The target is the thiamine biosynthesis protein ThiI from Gammaproteobacteria.

Target sequence: MKQKDNYITQQLEVIRSFGINDVILDIRTPDEQEESPLLLKNIVMQHLPFYKLSSHFATLDQSKCYLLYCTNGVMSRLQVLYLREQGFNNVKTYYIYD

Starting nanobody, numbered sequentially along the chain: QVQLVESGGGLVQAGGSLRLSCAASGYTSSILVYGWFRQAPGKEREGVAAMQWDNGITLYADSVKGRFTISRDKGKNTVYLQMDSLKPEDTATYYCAAYYLKSSDDASKQWGQGTQVTVSS

The predicted pose of the binder on its target:
């Protein structure tokens, strides 16, 4: 139980519904966004490519919870782990079920 | 600019182990993240493991957690996937992928050609 379950990986969440302060943060490259546009309703969406997160995340509204999106969940989960190590707790992963 | 070559796949009995290698060549100093993906016939390609290169942070799919380990040799620009306790459901073509910077404002993704892993029961 202890060392078998990596503590970092157990803190990642899959979001099924949106809270009032949730923002989808699409961290894909511009080319990926153009190839597969993200079309969601009833949620605020922003774009910030993953390679700019370390320098720009602190400038975002820290009262919001940012739900990081990428196509298959690998990059978003990596970046959530990274940002949490840097002290940001207002970040989660987002997975599309459609 | 960046080339990725996977090796180490093969046929193995359930419960066995394999170690995959992904050797990167070309402009490797621009690589930010390495990933291992797999695709079984008739299924979508799925992420298996990933590593952020500069800080060593790793991620695993729930289905392989505790059985697979991603690691690296920076001197050889090589990423490894140690696969232990293999199951028939791990049978797939395994792909190495890398995200690398084309410029300070742009990144691109490169895939290897894949290596077949077959786990017999």
């Amino acid at each position: 139980m202890k060392q078998k379950d990596n503590y970092i990986t157990q803190q990642l969440e899959v979001i099924r519904s949106f809270g009032i302060n949730d923002v989808i943060l699409d961290i894909r490259t511009p080319d990926e966004q153009e190839e597969s546009p993200l079309l969601l309703k009833n949620i605020v969406m922003q774009h910030l490519p993953f390679y700019k997160l370390s320098s720009h995340f602190a400038t975002l509204d820290q009262s919001k919870c940012y739900l990081l999106y990428c196509t298959n969940g690998v990059m978003s989960r990596l970046q959530v782990l990274y940002l949490r190590e840097q002290g940001f707790n207002n970040v989660k992963t987002y997975y599309i079920y459609d | 600019q960046v080339q990725l070559v996977e090796s180490g796949g093969g046929l193995v009995q359930a419960g066995g182990s394999l170690r995959l290698s992904c050797a990167a060549s070309g402009y490797t100093s621009s690589i930010l993240v390495y990933g291992w993906f797999r695709q079984a016939p008739g299924k979508e390609r799925e992420g298996v493991a990933a590593m952020q290169w500069d800080n060593g942070i790793t991620l695993y799919a729930d289905s392989v957690k505790g059985r697979f380990t991603i690691s690296r040799d920076k001197g050889k620009n090589t990423v490894y996937l140690q696969m232990d306790s293999l199951k028939p459901e791990d049978t797939a073509t395994y792909y190495c992928a890398a995200y690398y910077l084309k410029s300070s404002d742009d990144a691109s993704k490169q895939w290897g050609q894949g290596t077949q892993v077959t786990v017999s029961s």

All structures and effects described here are predictions from a model, with no experimental test behind them.

The first mutant, Met51→Val + Asn55→Leu in the binder's CDR2, leaves computed binding about the same. The model cannot place the nanobody reliably on the target with or without these mutations, so there are no contacts to compare. The starting sequence remains the template, the design on which the next mutant is built.

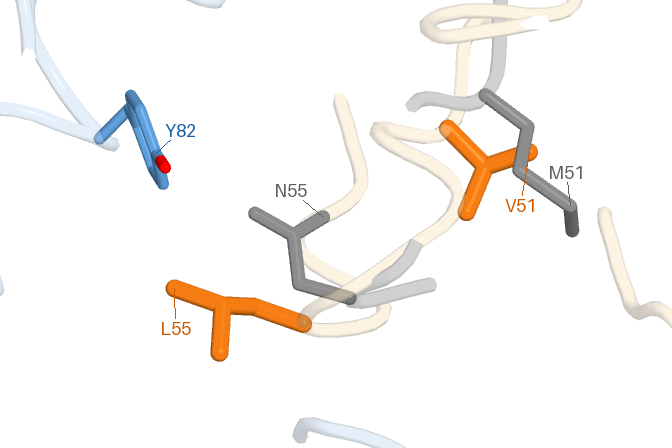
Met51→Val + Asn55→Leu is shown with target Tyr82, with old side chains in gray, new ones in orange and target residues in blue. Here and below, any dashes link polar atoms that lie close in one sampled model; only those that persist from model to model count as bonds in the text.

Asp105→Asn, in CDR3, scores level with the template, which stays as it is. The mutation removes a negative charge while keeping the side chain's shape, and the binder's position remains uncertain.

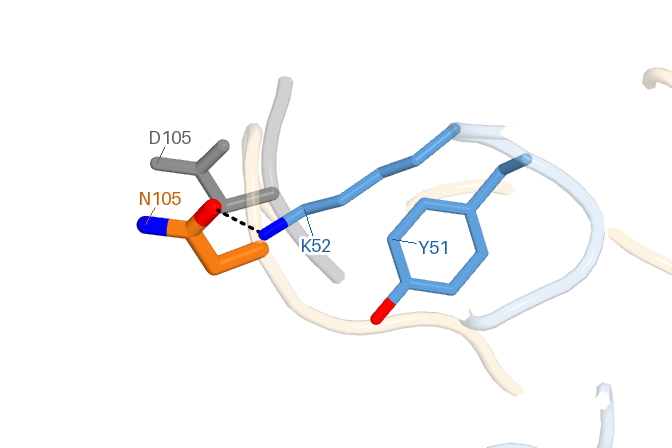
Asp105→Asn is shown with target Tyr51 and Lys52.

Tyr99→Trp, also in CDR3, is predicted to strengthen binding. The binder now has a credible placement, with Trp99 resting against target Phe50 and Met75. The larger indole ring probably covers this aromatic and sulfur-containing patch better than tyrosine can. Trp99 joins the template.

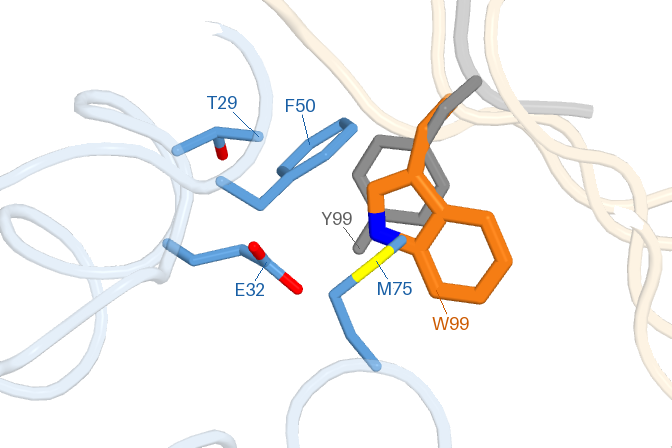
Tyr99→Trp is shown with target Thr29, Glu32, Phe50 and Met75.

With Gly56→Asp + Lys109→Gln, computed binding goes down. Position 56, in CDR2, makes no consistent target contact as either residue. In CDR3, Lys109 grazes target Glu32 and Asn72, and glutamine loses those contacts. Removing a positive charge near a glutamate may be the cost, though replacing a flexible glycine could also matter.

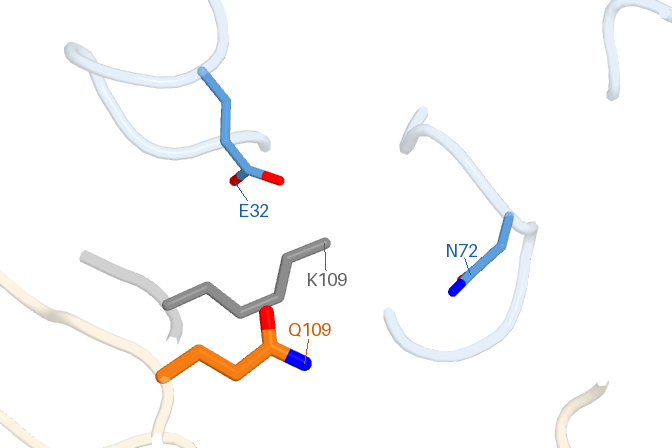
Lys109→Gln is shown with target Glu32 and Asn72.

Leu59→Ala + Leu101→Trp comes out ahead in the prediction and becomes the template. Both positions keep their partners: 59 in CDR2 lies against target Arg77 and Leu78, and 101 in CDR3 against target Tyr51. Elsewhere, the backbones of framework residues Arg45 and Gly47 gain hydrogen bonds to target Asn72, and binder Ala50 meets target Val74. Alanine may let this face settle closer, while tryptophan offers the tyrosine a broad ring, but their contributions cannot be separated.

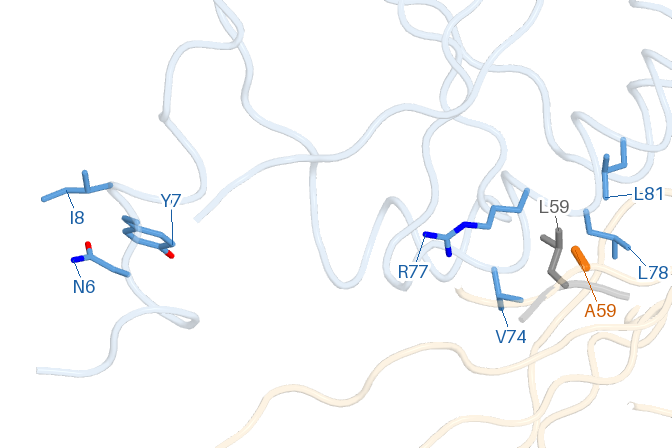
Leu59→Ala is shown with target Asn6, Tyr7, Ile8, Val74, Arg77, Leu78 and Leu81.

Predicted binding is weaker for Asn55→Leu + Ser108→Arg. Leu55 makes fuller contact with target Tyr82 than asparagine does. In CDR3, however, Arg108 merely leans on target Asp31, where serine forms a hydrogen bond. Binder Lys102 also loses its salt bridge to that aspartate, and binder Asp106 its hydrogen bond to target Tyr51. Despite its complementary charge, the long arginine seems to disturb this polar network.

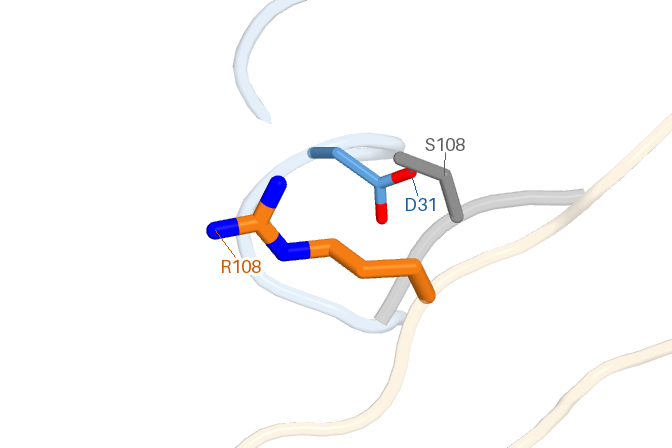
Ser108→Arg is shown with target Asp31.

Thr58→Gln + Ala59→Ile scores below the template. Position 58, in CDR2, only skims target Leu78 and Leu81 either way. Ile59 adds target Val74 and Leu81 to alanine's partners, and binder Ile57 also reaches Leu81. Yet binder Gly47 loses its backbone hydrogen bond with target Asn72, and binder Ala50 leaves Val74. Extra bulk at 59 may prop the neighboring surfaces apart.

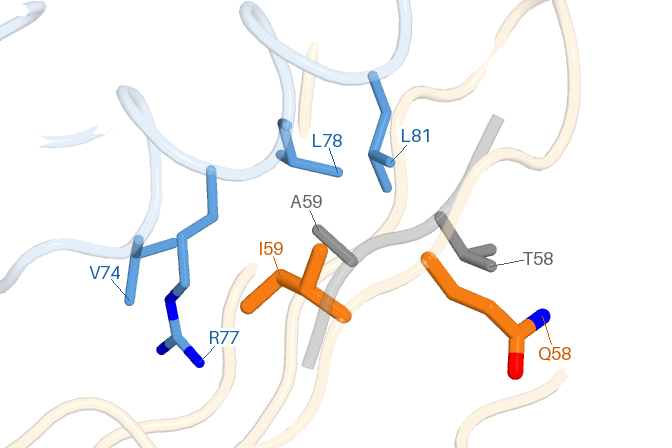
Thr58→Gln + Ala59→Ile is shown with target Val74, Arg77, Leu78 and Leu81.

Val33→Trp is predicted to weaken binding severely. This CDR1 valine nestles among target Phe50, Met75 and Leu78, and with tryptophan the model no longer finds a convincing complex. The site is hydrophobic, but apparently too tight for an indole.

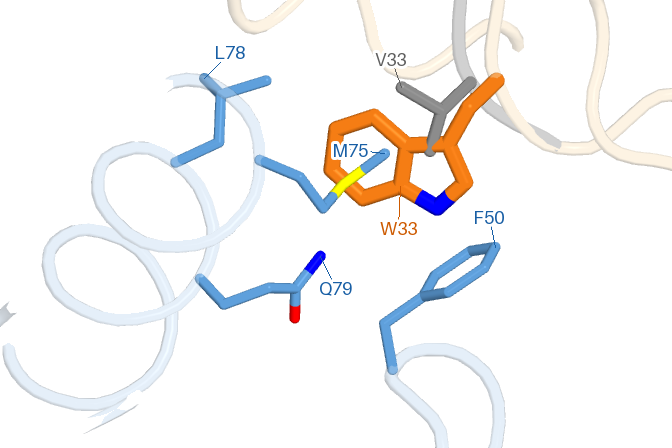
Val33→Trp is shown with target Phe50, Met75, Leu78 and Gln79.

Ala59→Gly sends computed binding sharply down. Alanine sits against target Arg77 and Leu78, whereas glycine only brushes target Val74 and Leu78. Because this mutation comes alone, the loss traces to a single methyl group, which likely fills a small space and may also steady the backbone.

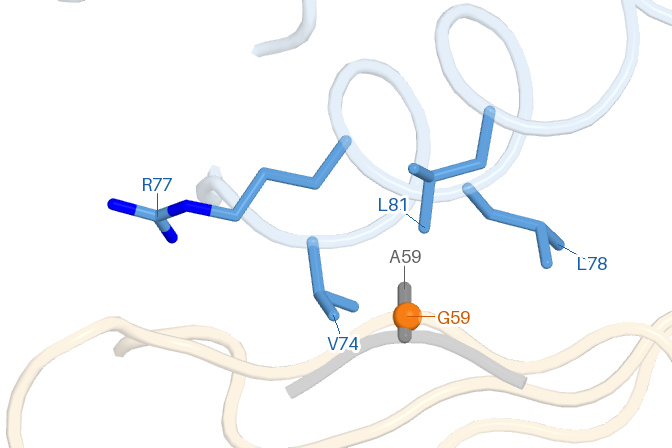
Ala59→Gly is shown with target Val74, Arg77, Leu78 and Leu81.

Ile57→Ala + Ser108→Pro comes out far behind in the prediction. In the template, Ile57 of CDR2 covers target Leu78 and Tyr82, and Ser108 hydrogen-bonds to target Asp31. Alanine offers much less hydrophobic surface, and proline lacks a hydroxyl and constrains the loop. Either could be responsible, and the mutant has no dependable placement to inspect.

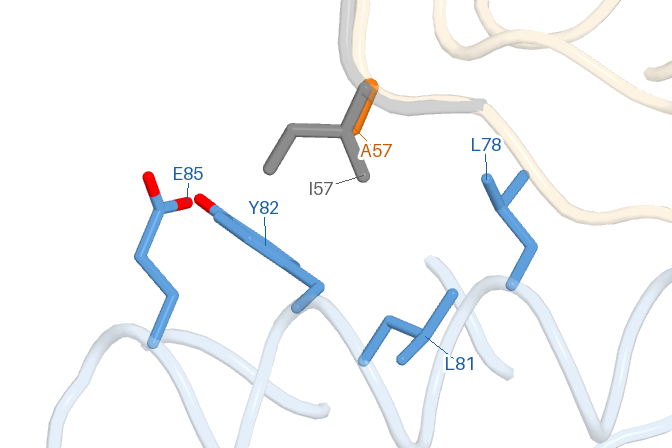
Ile57→Ala is shown laid onto the template's pose, with target Leu78, Leu81, Tyr82 and Glu85.

For Asn55→Lys + Ile57→Ser, predicted binding is much weaker. Lys55 lies against target Tyr82, which asparagine hardly reaches, but Ser57 gives up that ring and keeps only a faint touch on target Leu78. Along with the previous mutant, this suggests that position 57 needs a sizeable nonpolar side chain, though neither isolates it.

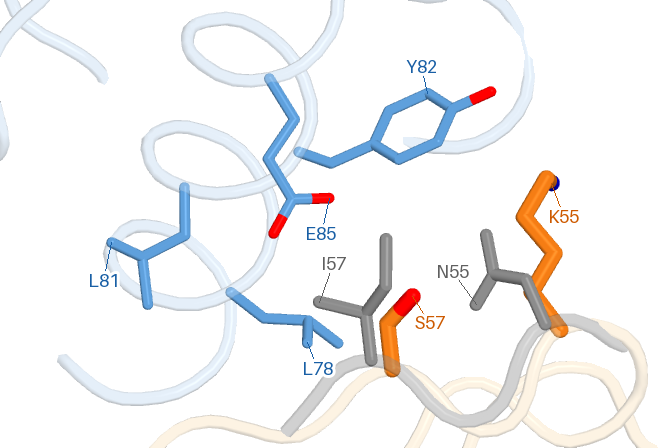
Asn55→Lys + Ile57→Ser is shown with target Leu78, Leu81, Tyr82 and Glu85.

Val33→Ala + Trp101→His scores far below the template. Ala33 loses target Phe50 and Leu78 and scarcely reaches Met75. His101 still meets target Tyr51, with a smaller ring, while binder Asp106 loses its hydrogen bond to that tyrosine. Alanine plausibly underfills the site that tryptophan overfills, although histidine may share the blame.

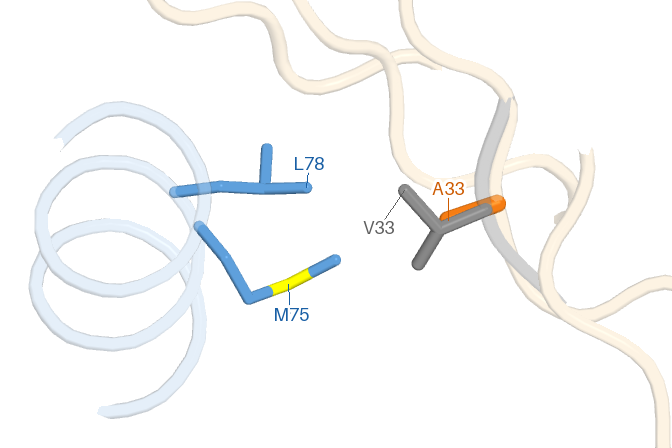
Val33→Ala is shown with target Met75 and Leu78, with the old binder laid onto the new pose.

With Leu32→Gly + Thr58→Ser, computed binding goes down steeply. Leu32 in CDR1 rests on target Phe50, a contact glycine loses, while position 58 stays marginal. Binder Asp54, Asn55 and Ile57 gain contacts with target Tyr82, Glu85 and Leu81, respectively. In the framework, though, Phe37 leaves target Asn72 and Val74, and Arg45 loses its hydrogen bond to Asn72. The binder may be tipping toward CDR2 as it loses a hydrophobic support.

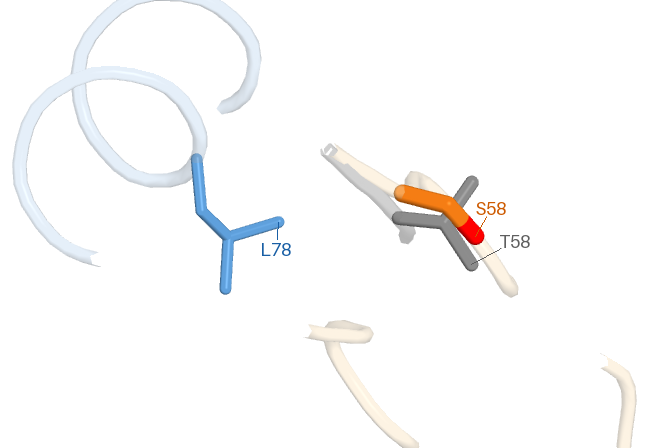
Thr58→Ser is shown with target Leu78.

Asn55→Ile + Ala59→Phe is predicted to weaken binding. Ile55 makes firmer contact with target Tyr82, Phe59 adds target Val74, and binder Ile57 reaches target Leu81. As with isoleucine at 59, however, binder Gly47 and Ala50 part from target Asn72 and Val74, and here binder Val33 also loses target Leu78. The repeated pattern suggests that a large residue at 59 acts as a wedge.

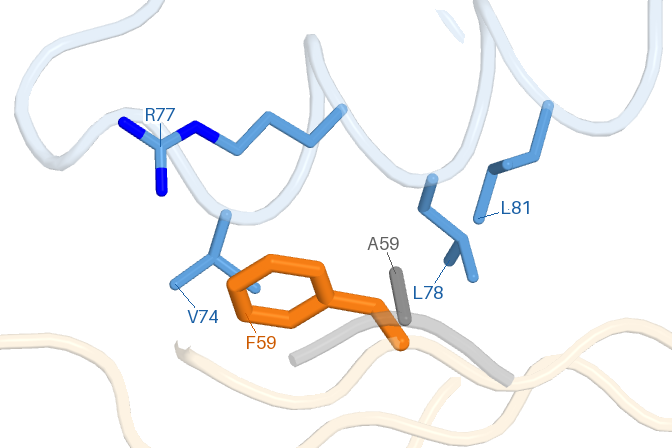
Ala59→Phe is shown with target Val74, Arg77, Leu78 and Leu81.

Thr58→Ile + Ala107→Thr falls far behind in the prediction. Position 58 still only skims target Leu78 and Leu81, and position 107 in CDR3 still sits against target Tyr51. Binder Gln52 loses a hydrogen bond to target Gln79, but the contacts do not readily explain so large a drop.

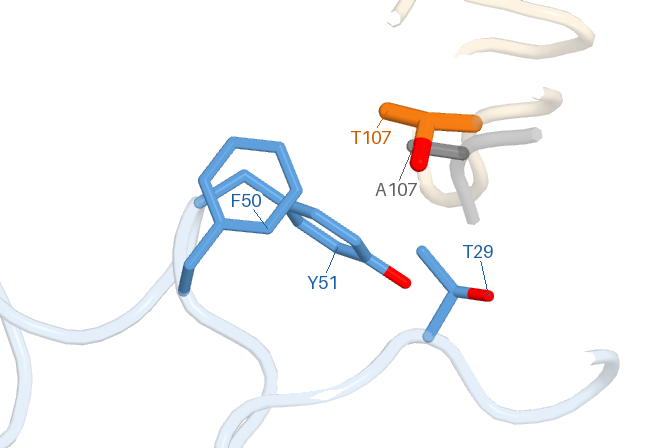
Ala107→Thr is shown with target Thr29, Phe50 and Tyr51.

With Gln52→Met + Asp106→Arg, computed binding goes up, and both mutations enter the template. In CDR2, Met52 gives up glutamine's hydrogen bond to target Gln79, keeps target Tyr82 and adds target Leu78, which binder Ile57 releases. In CDR3, Asp106 hydrogen-bonds to target Tyr51 but sits near the similarly negative target Asp31. Arginine trades that bond for a salt bridge with Asp31. Turning repulsion into attraction and matching a nonpolar patch are both plausible benefits, and neither is tested alone.

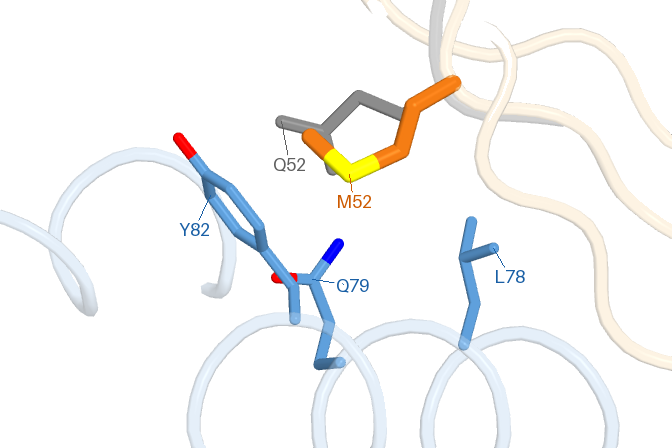
Gln52→Met is shown with target Leu78, Gln79 and Tyr82.

Ala59→Gly + Asp105→Glu scores far below the new template. Either acid at 105 makes only glancing contact with target Tyr51 and Lys52. Gly59 again loses alanine's snug fit against target Arg77 and Leu78, and binder Gly47 loses its hydrogen bond with target Asn72. Binder Val33 and Ile57 regain target Phe50 and Leu78, respectively, without making up the difference. Given its effect alone, glycine is the likelier cause.

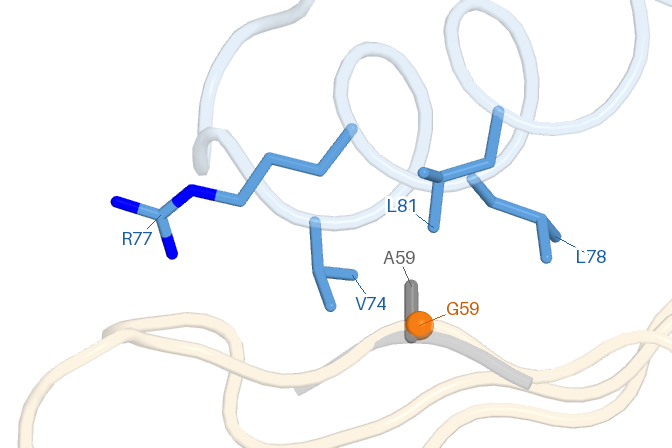
Ala59→Gly is shown with target Val74, Arg77, Leu78 and Leu81.

The best design overall carries Gln52→Met + Leu59→Ala + Tyr99→Trp + Leu101→Trp + Asp106→Arg. Its predicted binding is far stronger than that of the starting nanobody, with moderate confidence in the modelled interface.

Its sequence is: QVQLVESGGGLVQAGGSLRLSCAASGYTSSILVYGWFRQAPGKEREGVAAMMWDNGITAYADSVKGRFTISRDKGKNTVYLQMDSLKPEDTATYYCAAWYWKSSDRASKQWGQGTQVTVSS

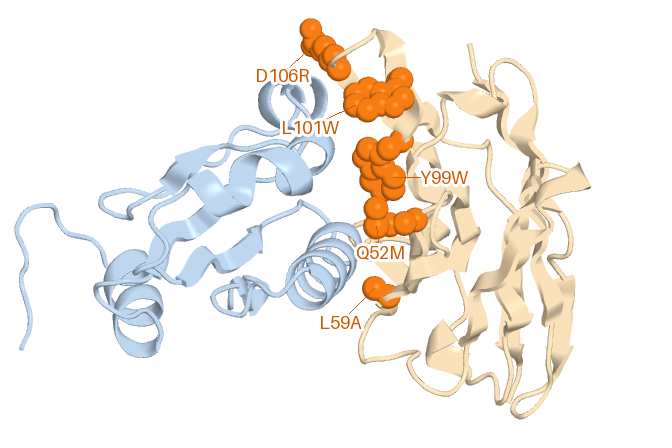
The whole final complex is shown with the target in pale blue, the binder in pale orange and the side chains that differ from the start as orange spheres.

Against this target, the predictions favor a closely fitted hydrophobic center with polar partners around it. Target Phe50, Met75 and Leu78 are covered by the binder's Leu32, a medium-sized Val33 and a broad aromatic Trp99. Nonpolar Met52 and Ile57 extend the cover to target Tyr82, while Trp101 and a small Ala107 meet target Tyr51. Alanine suits position 59, apparently filling the space by target Arg77 and Leu78 while letting binder Phe37, Arg45, Gly47 and Ala50 settle around target Asn72 and Val74. Among the target's acids, Asp31 pairs with a positive Arg106 and a small hydrogen-bonding Ser108, and Glu32 with Lys109.

The clearest things to avoid are tryptophan at 33 and glycine at 59. Paired mutations also argue, less directly, against bulk at 59, shrinking 32, 33 or 57, replacing Ser108, removing the charge at 109 and leaving an acid at 106. An added contact is generally a poor trade in these predictions when it pulls the binder's framework away from target Asn72.